# Reading an antibody interface on a HicB family antitoxin

The target is a type II toxin-antitoxin system HicB family antitoxin from Gammaproteobacteria, possibly one domain of the full protein. Antitoxins of this family neutralise a partner toxin, HicA. The binder is an antibody Fv, a heavy-chain and a light-chain variable domain, numbered straight along each chain.

Target sequence: MYFSVGIETPNDDTEAYSLVVPALCIGSYRCYSAADTENDIAAMATEAIQLMLETMKEDGFPVAELRDSGKLTYRQLADYQDCDNWLLLHVDVSAFMN

Starting binder sequence: VH: QVQLVQSGAEVKKPGSSVKVSCKASGGTINDHLVSWVRQAPGQGLEWMGWIVPSSGITNYAQKFQGRVIITADESSNTAYMELNSLKSEDTAVYYCAKDMPPPESGEPYGAGLGLDIWGQGTMVTVSS VL: DIVLTQTPLSLPVSLGDQASISCRSSQSLKDFMGDNSLHWYLQKPGQSPKLLIYKASNRASGVPDRFSGSGSGTDFTLKISRVEAEDLGVYFCSQNVDEDNITFGAGTKLELK

The two are predicted to dock like this:
């Protein structure tokens, strides 16, 4: 499944990149992460997605029904307007299905 | 292996529309990024847009925004490209192509991979 | 827009020659995965493009080891160690580090002298 990853670039070198995965911010679930450098973004996003999918599987959530709406939809929402860049990341969800 | 088979050649008048189909066999395209690329006679390759069929999310090249509509039907494993308000400069071969997964199954990857499987192309001729 | 400049535009060779094709980008092609998002295609006469090299240096399935890709950032090279008749055609580089605007080089025609 492709996931849109919203990225907020830090204001200075002492702050981390902020990461959000809107497809996994549903109901009471929230999927956020951080990366110290640009090179860490993909690994941190992957780990956050996989941990959330594991939690969803343990809760009995229907992972097969997850949908990503794409960055053009998400950037119109107030919660994601601070994201200045986006990554479209494919993660295999088959291991997390019930 | 996945194969992409496109609909046949078309001859169109200026101002009309064309819809090209791209049917996959030997595997699914539903969780892939499927691109449409055209090539005018004797010219290079021009990307038009992509779709992820499972979610319906699309992106279009700015040049084609408002004229191109890319859709997919998951049940038939088919993607479509419709180009409206045809002009003579739209005469080209139109290709569909899908992105490649990583060499090892199950590993995460970005949507920046190459287009590994291409359809045979569909010639669209726009003439008055 | 990321502009890809290929050189040469035409490359006449004899069979058995080594060939080298350059692709230069107006911006870095390094993506958030840490990969160089530059790919090489061969289009033989009357055929669809075929993926040869992905992520600058990885050969696609079924591509002979006489093809090699190298480079990073903005400067990339495709090499053919010994040209065969089946290698003739037009070579395109392509980038998709910007998923919103995939671009191609103008092409390099590999042809017999």
């Amino acid at each position: 499944m492709y996931f849109s990853v919203g990225i907020e670039t830090p204001n200075d070198d002492t702050e981390a990149y902020s990461l959000v995965v809107p497809a996994l911010c549903i109901g009471s679930y929230r999927c956020y992460s951080a990366a110290d450098t640009e090179n860490d973004i993909a690994a941190m996003a992957t780990e956050a997605i996989q941990l959330m999918l594991e939690t969803m599987k343990e809760d009995g959530f229907p992972v097969a029904e997850l949908r990503d709406s794409g960055k053009l939809t998400y950037r119109q929402l107030a919660d994601y307007q601070d994201c200045d860049n986006w990554l479209l990341l494919h993660v295999d969800v088959s291991a997390f299905m019930n | 292996q996945v194969q992409l088979v496109q609909s046949g050649a078309e001859v169109k008048k200026p101002g009309s529309s064309v819809k090209v189909s791209c049917k996959a066999s030997g595997g699914t395209i539903n969780d892939h990024l499927v691109s449409w690329v055209r090539q005018a006679p004797g010219q290079g390759l021009e990307w038009m847009g992509w779709i992820v069929p499972s979610s319906g999310i699309t992106n279009y090249a700015q040049k084609f925004q408002g004229r191109v509509i890319i859709t997919a039907d998951e049940s038939s494993n088919t993607a479509y490209m419709e180009l409206n308000s045809l002009k003579s400069e739209d005469t080209a071969v139109y290709y569909c192509a899908k992105d490649m997964p990583p060499p090892e199954s199950g590993e995460p990857y970005g949507a920046g991979l190459g287009l590994d499987i291409w359809g045979q192309g569909t010639m669209v001729t726009v003439s008055s | 827009d990321i502009v890809l400049t290929q050189t040469p535009l035409s490359l006449p060779v004899s069979l058995g020659d080594q060939a080298s094709i350059s692709c230069r980008s107006s911006q870095s092609l390094k993506d958030f995965m840490g990969d160089n998002s530059l790919h090489w295609y061969l289009q033989k006469p009357g055929q669809s493009p075929k993926l040869l090299i992905y992520k600058a240096s990885n050969r696609a399935s079924g591509v002979p080891d006489r093809f090699s890709g190298s480079g990073s950032g903005t400067d990339f090279t495709l090499k053919i160690s010994r040209v065969e008749a089946e290698d003739l055609g037009v070579y395109f580089c392509s980038q998709n580090v910007d998923e919103d605007n995939i671009t191609f080089g103008a092409g390099t025609k590999l042809e017999l002298k």

The site combines three surfaces. Strands supply Y2, S4, I7 and the run from N85 to V91, rich in leucine. Helices supply E38 to Q50, with I41, A42 and T46 exposed, and also K71 and L72. A loop from R67 to G70 lies at the margin. Greasy patches thus sit beside a few charges.

In the starting design, heavy-chain Y109 and A111 make backbone-to-backbone hydrogen bonds with target H90 and L88. Light-chain F32 packs among I7, E38, I41, N85 and L87, and light-chain D100 forms a salt bridge with K71.

Everything said here about structure and binding is computed; none of it has been measured in a laboratory.

## 1. Heavy-chain I57→M + P101→T + G110→S, light-chain M33→N

Heavy-chain I57, in the second loop, packs on target S69 and G70. P101 has no steady contact, and G110 only grazes L88 and L89. Light-chain M33, in the first loop, packs on A42 and L89. What do a longer greasy chain at 57 and three more polar residues elsewhere do together?

This design is predicted to strengthen binding and becomes the running best. M57 now reaches D68, G70 and L88, while N33 keeps only light contact with N39 and A42. The longer, flexible methionine probably helps by reaching L88, but the four mutations are not separated.

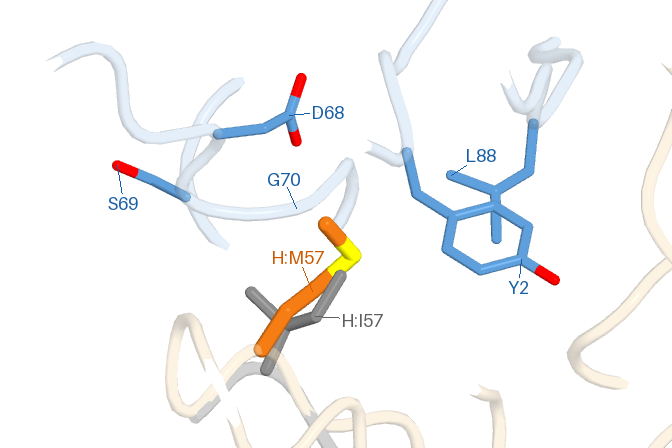
Close-up of heavy-chain I57→M with target Y2, D68, S69, G70 and L88; the old side chain is gray, the new one orange and the target's residues blue. Throughout, dashed lines are the polar contacts of just the one model drawn; the text follows the consensus of the predictions, so the two can differ.

## 2. Heavy-chain S110→D, light-chain D31→E + N33→M + D98→L

Heavy-chain S110 lies lightly against target A42, L87, L88 and L89. Light-chain D31 is near N39, N33 near N39 and A42, and D98 near N85. Does a charge at 110 suit this surface, alongside three light-chain changes?

The modelled interface deteriorates, and the running best stays. D110 packs on L87, M33 regains A42, and the backbone of L98 hydrogen-bonds to K71, but light-chain F32 loses L87. A charged group against leucines is a plausible cost, though any of the four could be responsible.

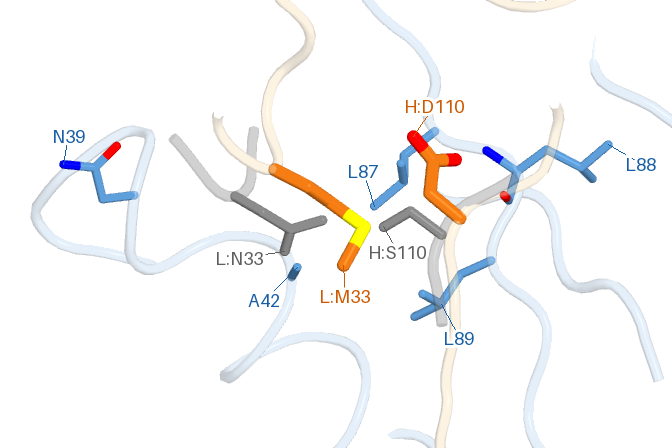
Close-up of heavy-chain S110→D and light-chain N33→M with target N39, A42, L87, L88 and L89.

## 3. Heavy-chain L113→F

L113 is in the third heavy-chain loop but has no steady contact with the target. Can an aromatic ring there matter from a distance?

Predicted affinity is essentially unchanged, so the running best stays. F113 does not touch the target either. Heavy-chain Y109 loses its hydrogen bond to Y2, apparently at little cost.

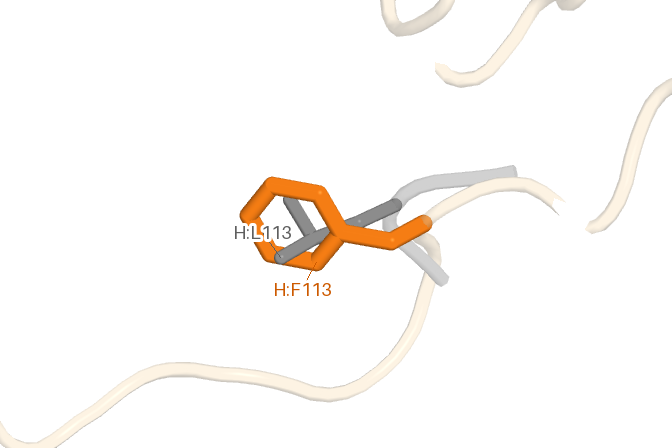
Close-up of heavy-chain L113→F, with no target residue close enough to be drawn.

## 4. Light-chain D98→F

D98, in the third light-chain loop, comes close to target N85 without packing on it. Would a large aromatic ring find more to hold?

This design ranks about level with the running best, which is kept. F98 makes only a slight contact with K71. The ring finds no greasy partner, which probably explains why its size brings no gain.

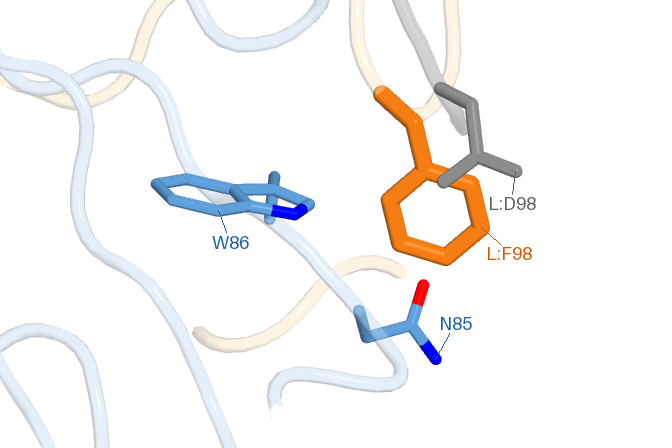
Close-up of light-chain D98→F with target N85 and W86.

## 5. Heavy-chain L33→Y + Y109→S, light-chain D100→E

Heavy-chain L33, in the first loop, packs on target Y2. Y109 packs on Y2 and H90, hydrogen-bonds to Y2, and shares a backbone-to-backbone hydrogen bond with H90. Light-chain D100 packs on K71 and forms a salt bridge with it. How much of this survives a larger ring, a lost ring and a longer acid?

The design is predicted to weaken binding severely, and the running best stays. The model no longer places the binder dependably, so no new contacts can be read. Removing the large tyrosine side chain is a likely contributor, but the three mutations cannot be told apart.

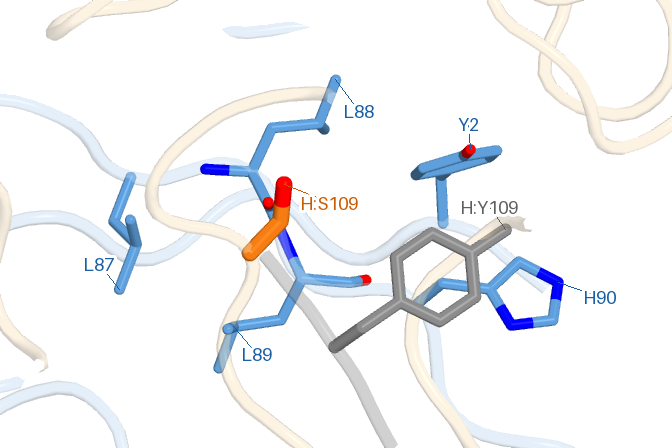
Close-up of heavy-chain Y109→S, the variant laid onto the earlier design's pose, with target Y2, L87, L88, L89 and H90.

## 6. Heavy-chain D31→Y, light-chain D31→N + D100→N

Heavy-chain D31 hydrogen-bonds to target H90 and to the backbone of M1. Light-chain D31 sits near N39, and D100 holds K71 by charge. Can the interface spare three acids?

It is expected to show reduced affinity, and the running best carries on. Y31 packs on M1, but N100 merely grazes K71, and both V52 and Y109 in the heavy chain stop packing on Y2. Asparagine has no charge to pair with lysine, a likely part of the loss.

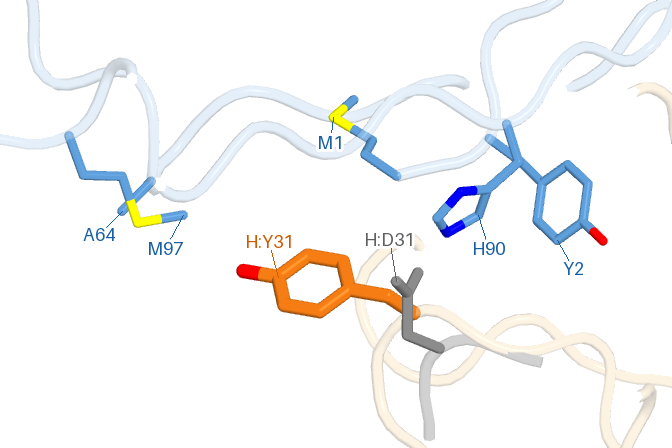
Close-up of heavy-chain D31→Y with target M1, Y2, A64, H90 and M97.

## 7. Light-chain D31→V

Here light-chain D31, which lies near target N39, changes alone. Does a small greasy residue serve as well as the acid?

No: the design ranks worse, and the running best is retained. V31 loses the light contact with N39, although heavy-chain D99 gains a hydrogen bond to Y2. Valine cannot offer a polar neighbour what aspartate can, but so slim a contact explains the result only partly.

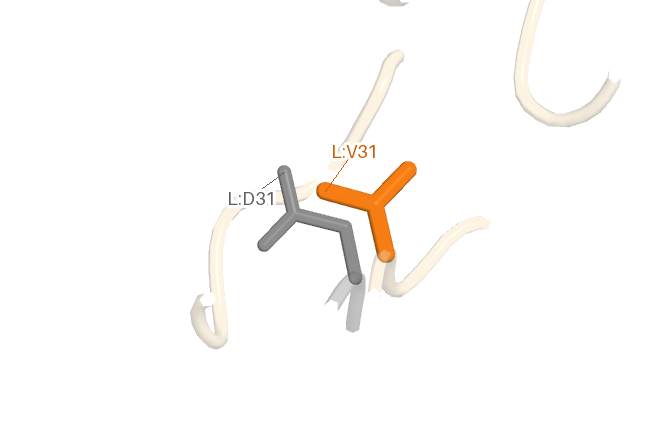
Close-up of light-chain D31→V, with no target residue close enough to be drawn.

## 8. Heavy-chain M57→D + G106→A, light-chain F32→M + G34→P

Heavy-chain M57 packs on target D68, G70 and L88, and G106 just touches D92. Light-chain F32 fills the patch formed by I7, E38, I41, N85 and L87, while G34 brushes N39. What follows when the greasy contacts are altered on both chains?

Predicted affinity is far lower, leaving the running best in place. D57 packs on S69 and G70 but not L88; M32 keeps I7, E38 and N85 but loses I41 and L87. P34 does pack on N39. Lost greasy contact is the likeliest reason, shared among the mutations in unknown proportion.

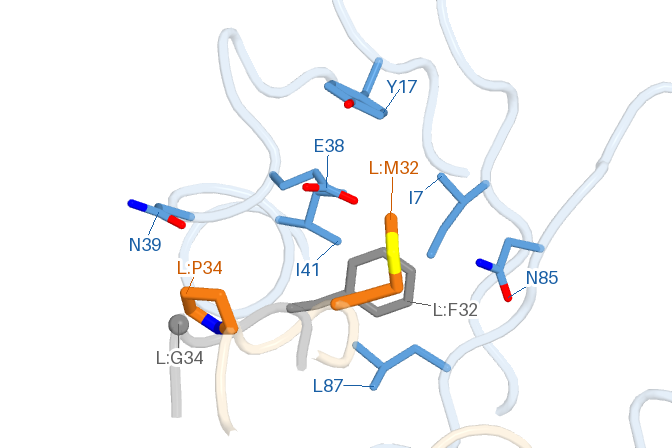
Close-up of light-chain F32→M and G34→P with target I7, Y17, E38, N39, I41, N85 and L87.

## 9. Heavy-chain D31→N + V52→N + P108→E, light-chain F32→L

Heavy-chain D31 bonds to target M1 and H90, V52 packs on Y2, and P108 packs on T46. Light-chain F32 occupies its five-residue patch. Will polar replacements in the heavy chain and a smaller greasy residue at 32 hold on?

The modelled interface deteriorates sharply, and the running best stays. No trustworthy placement emerges, so contacts cannot be compared. Swapping greasy V52 for polar asparagine probably hurts, but the blame cannot be divided.

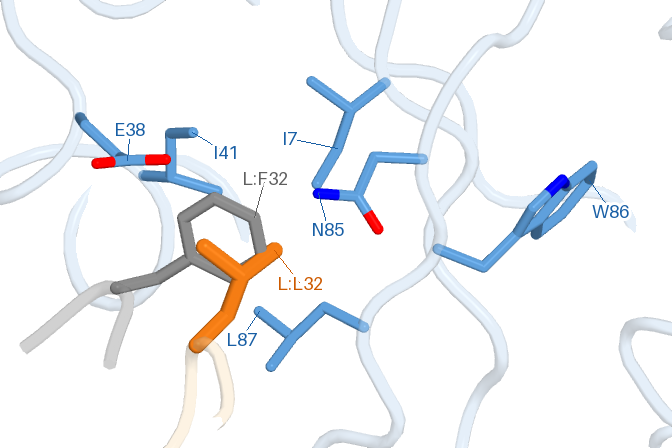
Close-up of light-chain F32→L with target I7, E38, I41, N85, W86 and L87.

## 10. Heavy-chain M57→I + A111→Y, light-chain F32→S + E99→Y

M57 returns to the starting isoleucine. Heavy-chain A111 packs on target Y2 and L88 and shares a backbone-to-backbone hydrogen bond with L88. Light-chain E99 also packs on L88, and F32 fills its usual patch. Can new tyrosines make up for a lost phenylalanine?

This design ranks far worse, so the running best survives. Again the model gives no reliable pose. Small, polar serine cannot fill the space of a phenylalanine ring, a probable but not isolated cause.

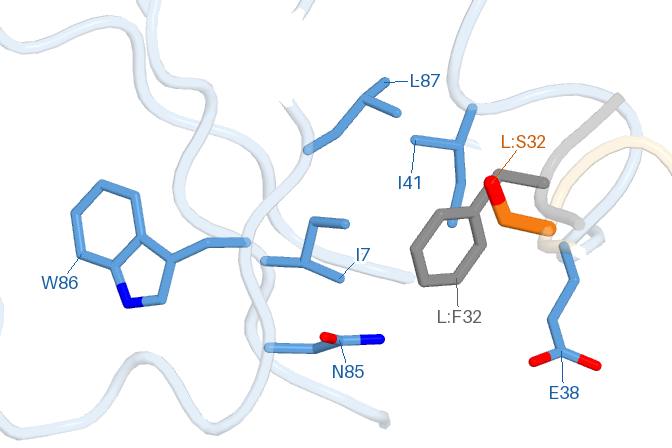
Close-up of light-chain F32→S with target I7, E38, I41, N85, W86 and L87.

## 11. Heavy-chain D31→L + G106→L + Y109→F

D31 hydrogen-bonds to target H90 and M1's backbone, G106 skims D92, and Y109 packs on Y2 and H90 with hydrogen bonds to both. What if all three become greasy, with the ring at 109 preserved?

Binding is predicted to weaken, and the running best remains. F109 keeps its packing and the backbone bond to H90 but not the hydrogen bond to Y2. L31 only brushes Y2 and H90, and L106 touches nothing steadily. Lost polar contacts are a reasonable explanation, and new contacts to R67 and D68 from S54 and S55 do not offset them.

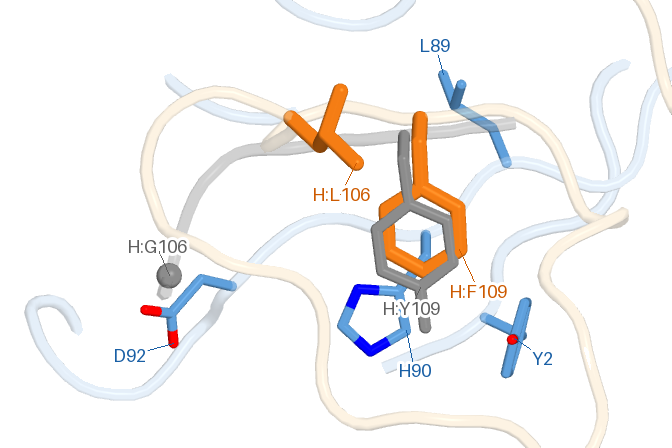
Close-up of heavy-chain Y109→F and G106→L with target Y2, L89, H90 and D92.

## 12. Heavy-chain G114→P, light-chain V97→L + E99→D

Neither heavy-chain G114 nor light-chain V97 steadily touches the target. Light-chain E99 packs on target L88. Does a shorter acid at 99, with two mutations away from the contacts, change anything?

The design ranks better and becomes the running best. D99 forms a salt bridge with K71, while the backbone of heavy-chain S54 bonds to R67. Opposite charges meeting at K71 may help, but P114 and L97 arrive at the same time.

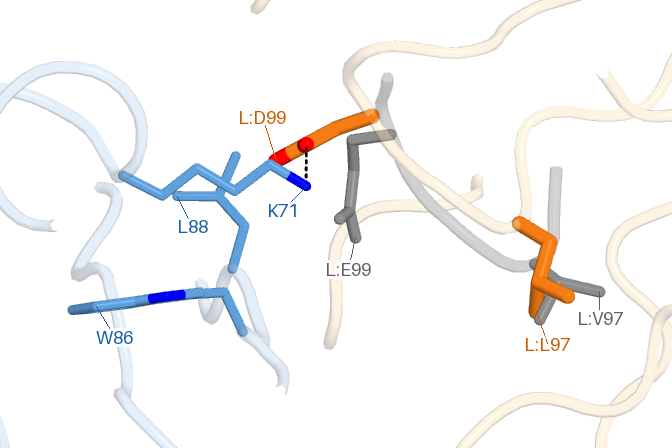
Close-up of light-chain E99→D and V97→L with target K71, W86 and L88.

## 13. Heavy-chain D31→Y + N59→Q + D99→A, light-chain G34→A

Heavy-chain D31 bonds to target M1 and H90, D99 hydrogen-bonds to Y2, and N59 lies near K71 and L72. Light-chain G34 has no steady contact. Can the heavy chain lose two acids at once?

Affinity is expected to fall steeply, and the running best is unchanged. Y31 and A99 keep only glancing contacts, and Y109 stops packing on Y2 and H90. Alanine cannot replace the side-chain hydrogen bonding of aspartate, one likely factor among four mutations.

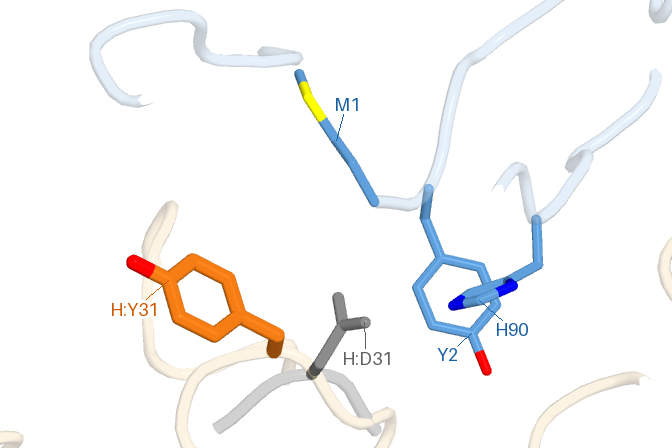
Close-up of heavy-chain D31→Y with target M1, Y2 and H90.

## 14. Heavy-chain S54→F + S110→N, light-chain F32→Y + D99→I

The backbone of heavy-chain S54 bonds to target R67, and S110 lies lightly on the leucine strand. Light-chain F32 packs on I7, E38, I41 and L87; D99 pairs with K71. Do two added rings balance a lost charge?

Roughly, yes: the design is predicted to bind about as well as the running best, which stays. F54 packs on M1 and R67, and Y32 keeps the phenylalanine's contacts while hydrogen-bonding to N85. I99 loses K71. Gains and losses may cancel.

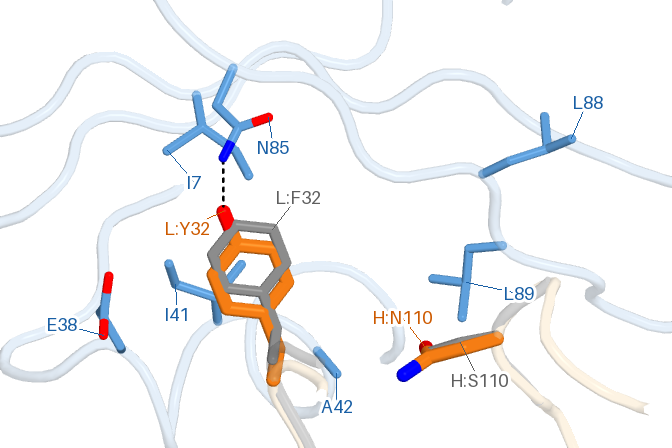
Close-up of light-chain F32→Y and heavy-chain S110→N with target I7, E38, I41, A42, N85, L88 and L89.

## 15. Heavy-chain D31→E, light-chain F32→L + N36→S + D99→P

Heavy-chain D31 makes its two hydrogen bonds to target M1 and H90, light-chain F32 fills its patch, and D99 pairs with K71. N36 touches nothing steadily. Is a longer acid at 31 a fair substitute while the light chain changes too?

The modelled interface is much poorer, and the running best holds. E31 only grazes M1, Y2 and H90; L32 loses I7; P99 packs on L88 but cannot pair with K71. Lost charge pairing and a smaller greasy surface both fit, without being separable.

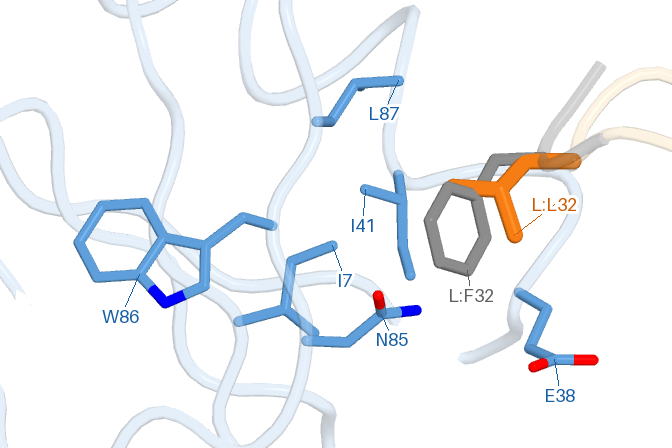
Close-up of light-chain F32→L with target I7, E38, I41, N85, W86 and L87.

## 16. Heavy-chain L33→V + P108→F, light-chain F32→S

Heavy-chain L33 packs on target Y2 and L88, and P108 on T46. Light-chain F32 holds I7, E38, I41 and L87. If the light chain gives up its ring, can a new heavy-chain ring take over?

In the model it does, with F108 packing on those same four residues. Yet the design ranks far worse, and the running best stays. The whole binder shifts, V33 packs on L72 instead, and S32 barely meets D84 and N85. Refilling one patch apparently does not repay the rearrangement.

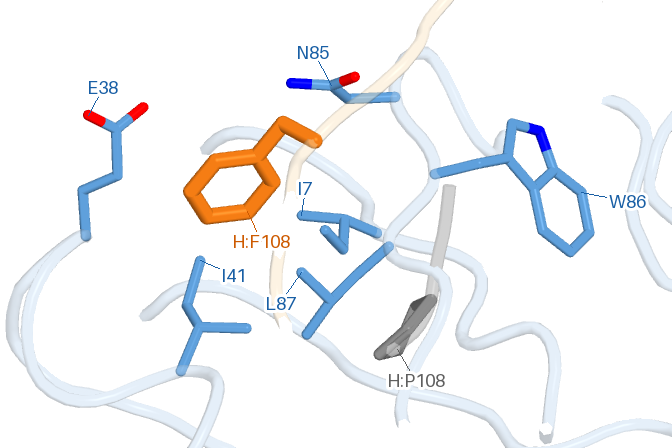
Close-up of heavy-chain P108→F, the old binder laid onto the new pose, with target I7, E38, I41, N85, W86 and L87.

## 17. Heavy-chain L33→F

L33 changes alone this time, from its place against target Y2 and L88. Is a larger, aromatic residue an improvement?

It is predicted to weaken binding, so the running best is kept. F33 still packs on Y2 and L88, but heavy-chain W50 loses L88 and M57 loses D68. The bulkier ring may crowd its neighbours; a new salt bridge from light-chain D98 to K71 does not compensate.

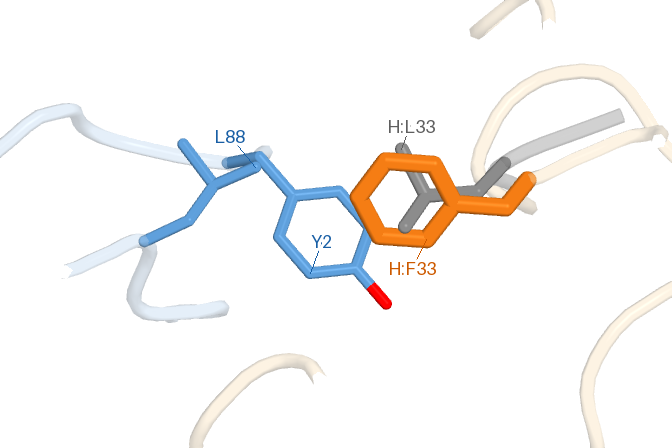
Close-up of heavy-chain L33→F with target Y2 and L88.

## 18. Heavy-chain A111→I

A111, in the third loop, packs on target L88 and shares a backbone-to-backbone hydrogen bond with it. Does a larger greasy side chain justify disturbing that arrangement?

Predicted affinity is higher, and this design becomes the running best. I111 packs on A42 and L87, and Y109 now reaches A42. The bond to L88 disappears, as do D31's hydrogen bonds to M1 and H90. Added greasy surface against a greasy patch probably outweighs them.

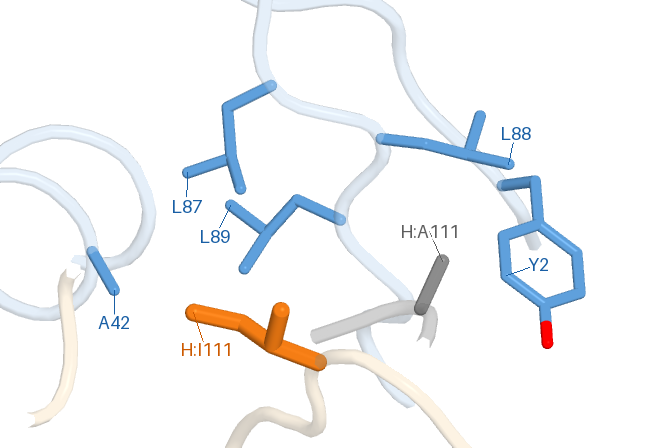
Close-up of heavy-chain A111→I with target Y2, A42, L87, L88 and L89.

## What this target wants from a binder

The last design, with heavy-chain I111, is the overall best and ranks far better than the start.

Final binder sequence: VH: QVQLVQSGAEVKKPGSSVKVSCKASGGTINDHLVSWVRQAPGQGLEWMGWIVPSSGMTNYAQKFQGRVIITADESSNTAYMELNSLKSEDTAVYYCAKDMTPPESGEPYSIGLPLDIWGQGTMVTVSS VL: DIVLTQTPLSLPVSLGDQASISCRSSQSLKDFNGDNSLHWYLQKPGQSPKLLIYKASNRASGVPDRFSGSGSGTDFTLKISRVEAEDLGVYFCSQNLDDDNITFGAGTKLELK

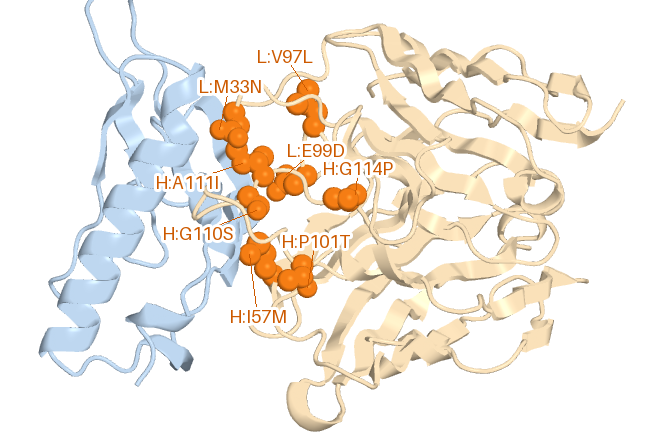
The whole final complex, with the target pale blue, the binder pale orange and the side chains that differ from the start shown as orange spheres.

The predictions favor a greasy centre with acids near K71. At light-chain 32, an aromatic ring suits the patch of I7, E38, I41 and L87: tyrosine holds level in a mixed design, while every design with methionine, leucine or serine there falls far behind, though never as a lone mutation. Heavy-chain 33 favors leucine; phenylalanine alone is worse. Heavy-chain 111 favors isoleucine, the clearest single gain, against A42 and L87.

Other preferences are less certain because mutations came together. Methionine at heavy-chain 57 and a large aromatic at 109 look useful, as do valine at 52 and proline at 108. Aspartate at light-chain 100 suits K71. Aspartate at 99 can pair with it too, yet isoleucine there is tolerated in one mixed design. Light-chain D31 is worth keeping, since valine alone weakens predicted binding. Heavy-chain D31 is puzzling: every design replacing it does worse, yet the best design loses its hydrogen bonds.

What to avoid, on these predictions, is shrinking the ring at light-chain 32, placing charge against the leucine strand, or stripping acids from around K71. Size alone is no remedy: a ring at light-chain 98 gains nothing, and one at heavy-chain 33 costs affinity in the model.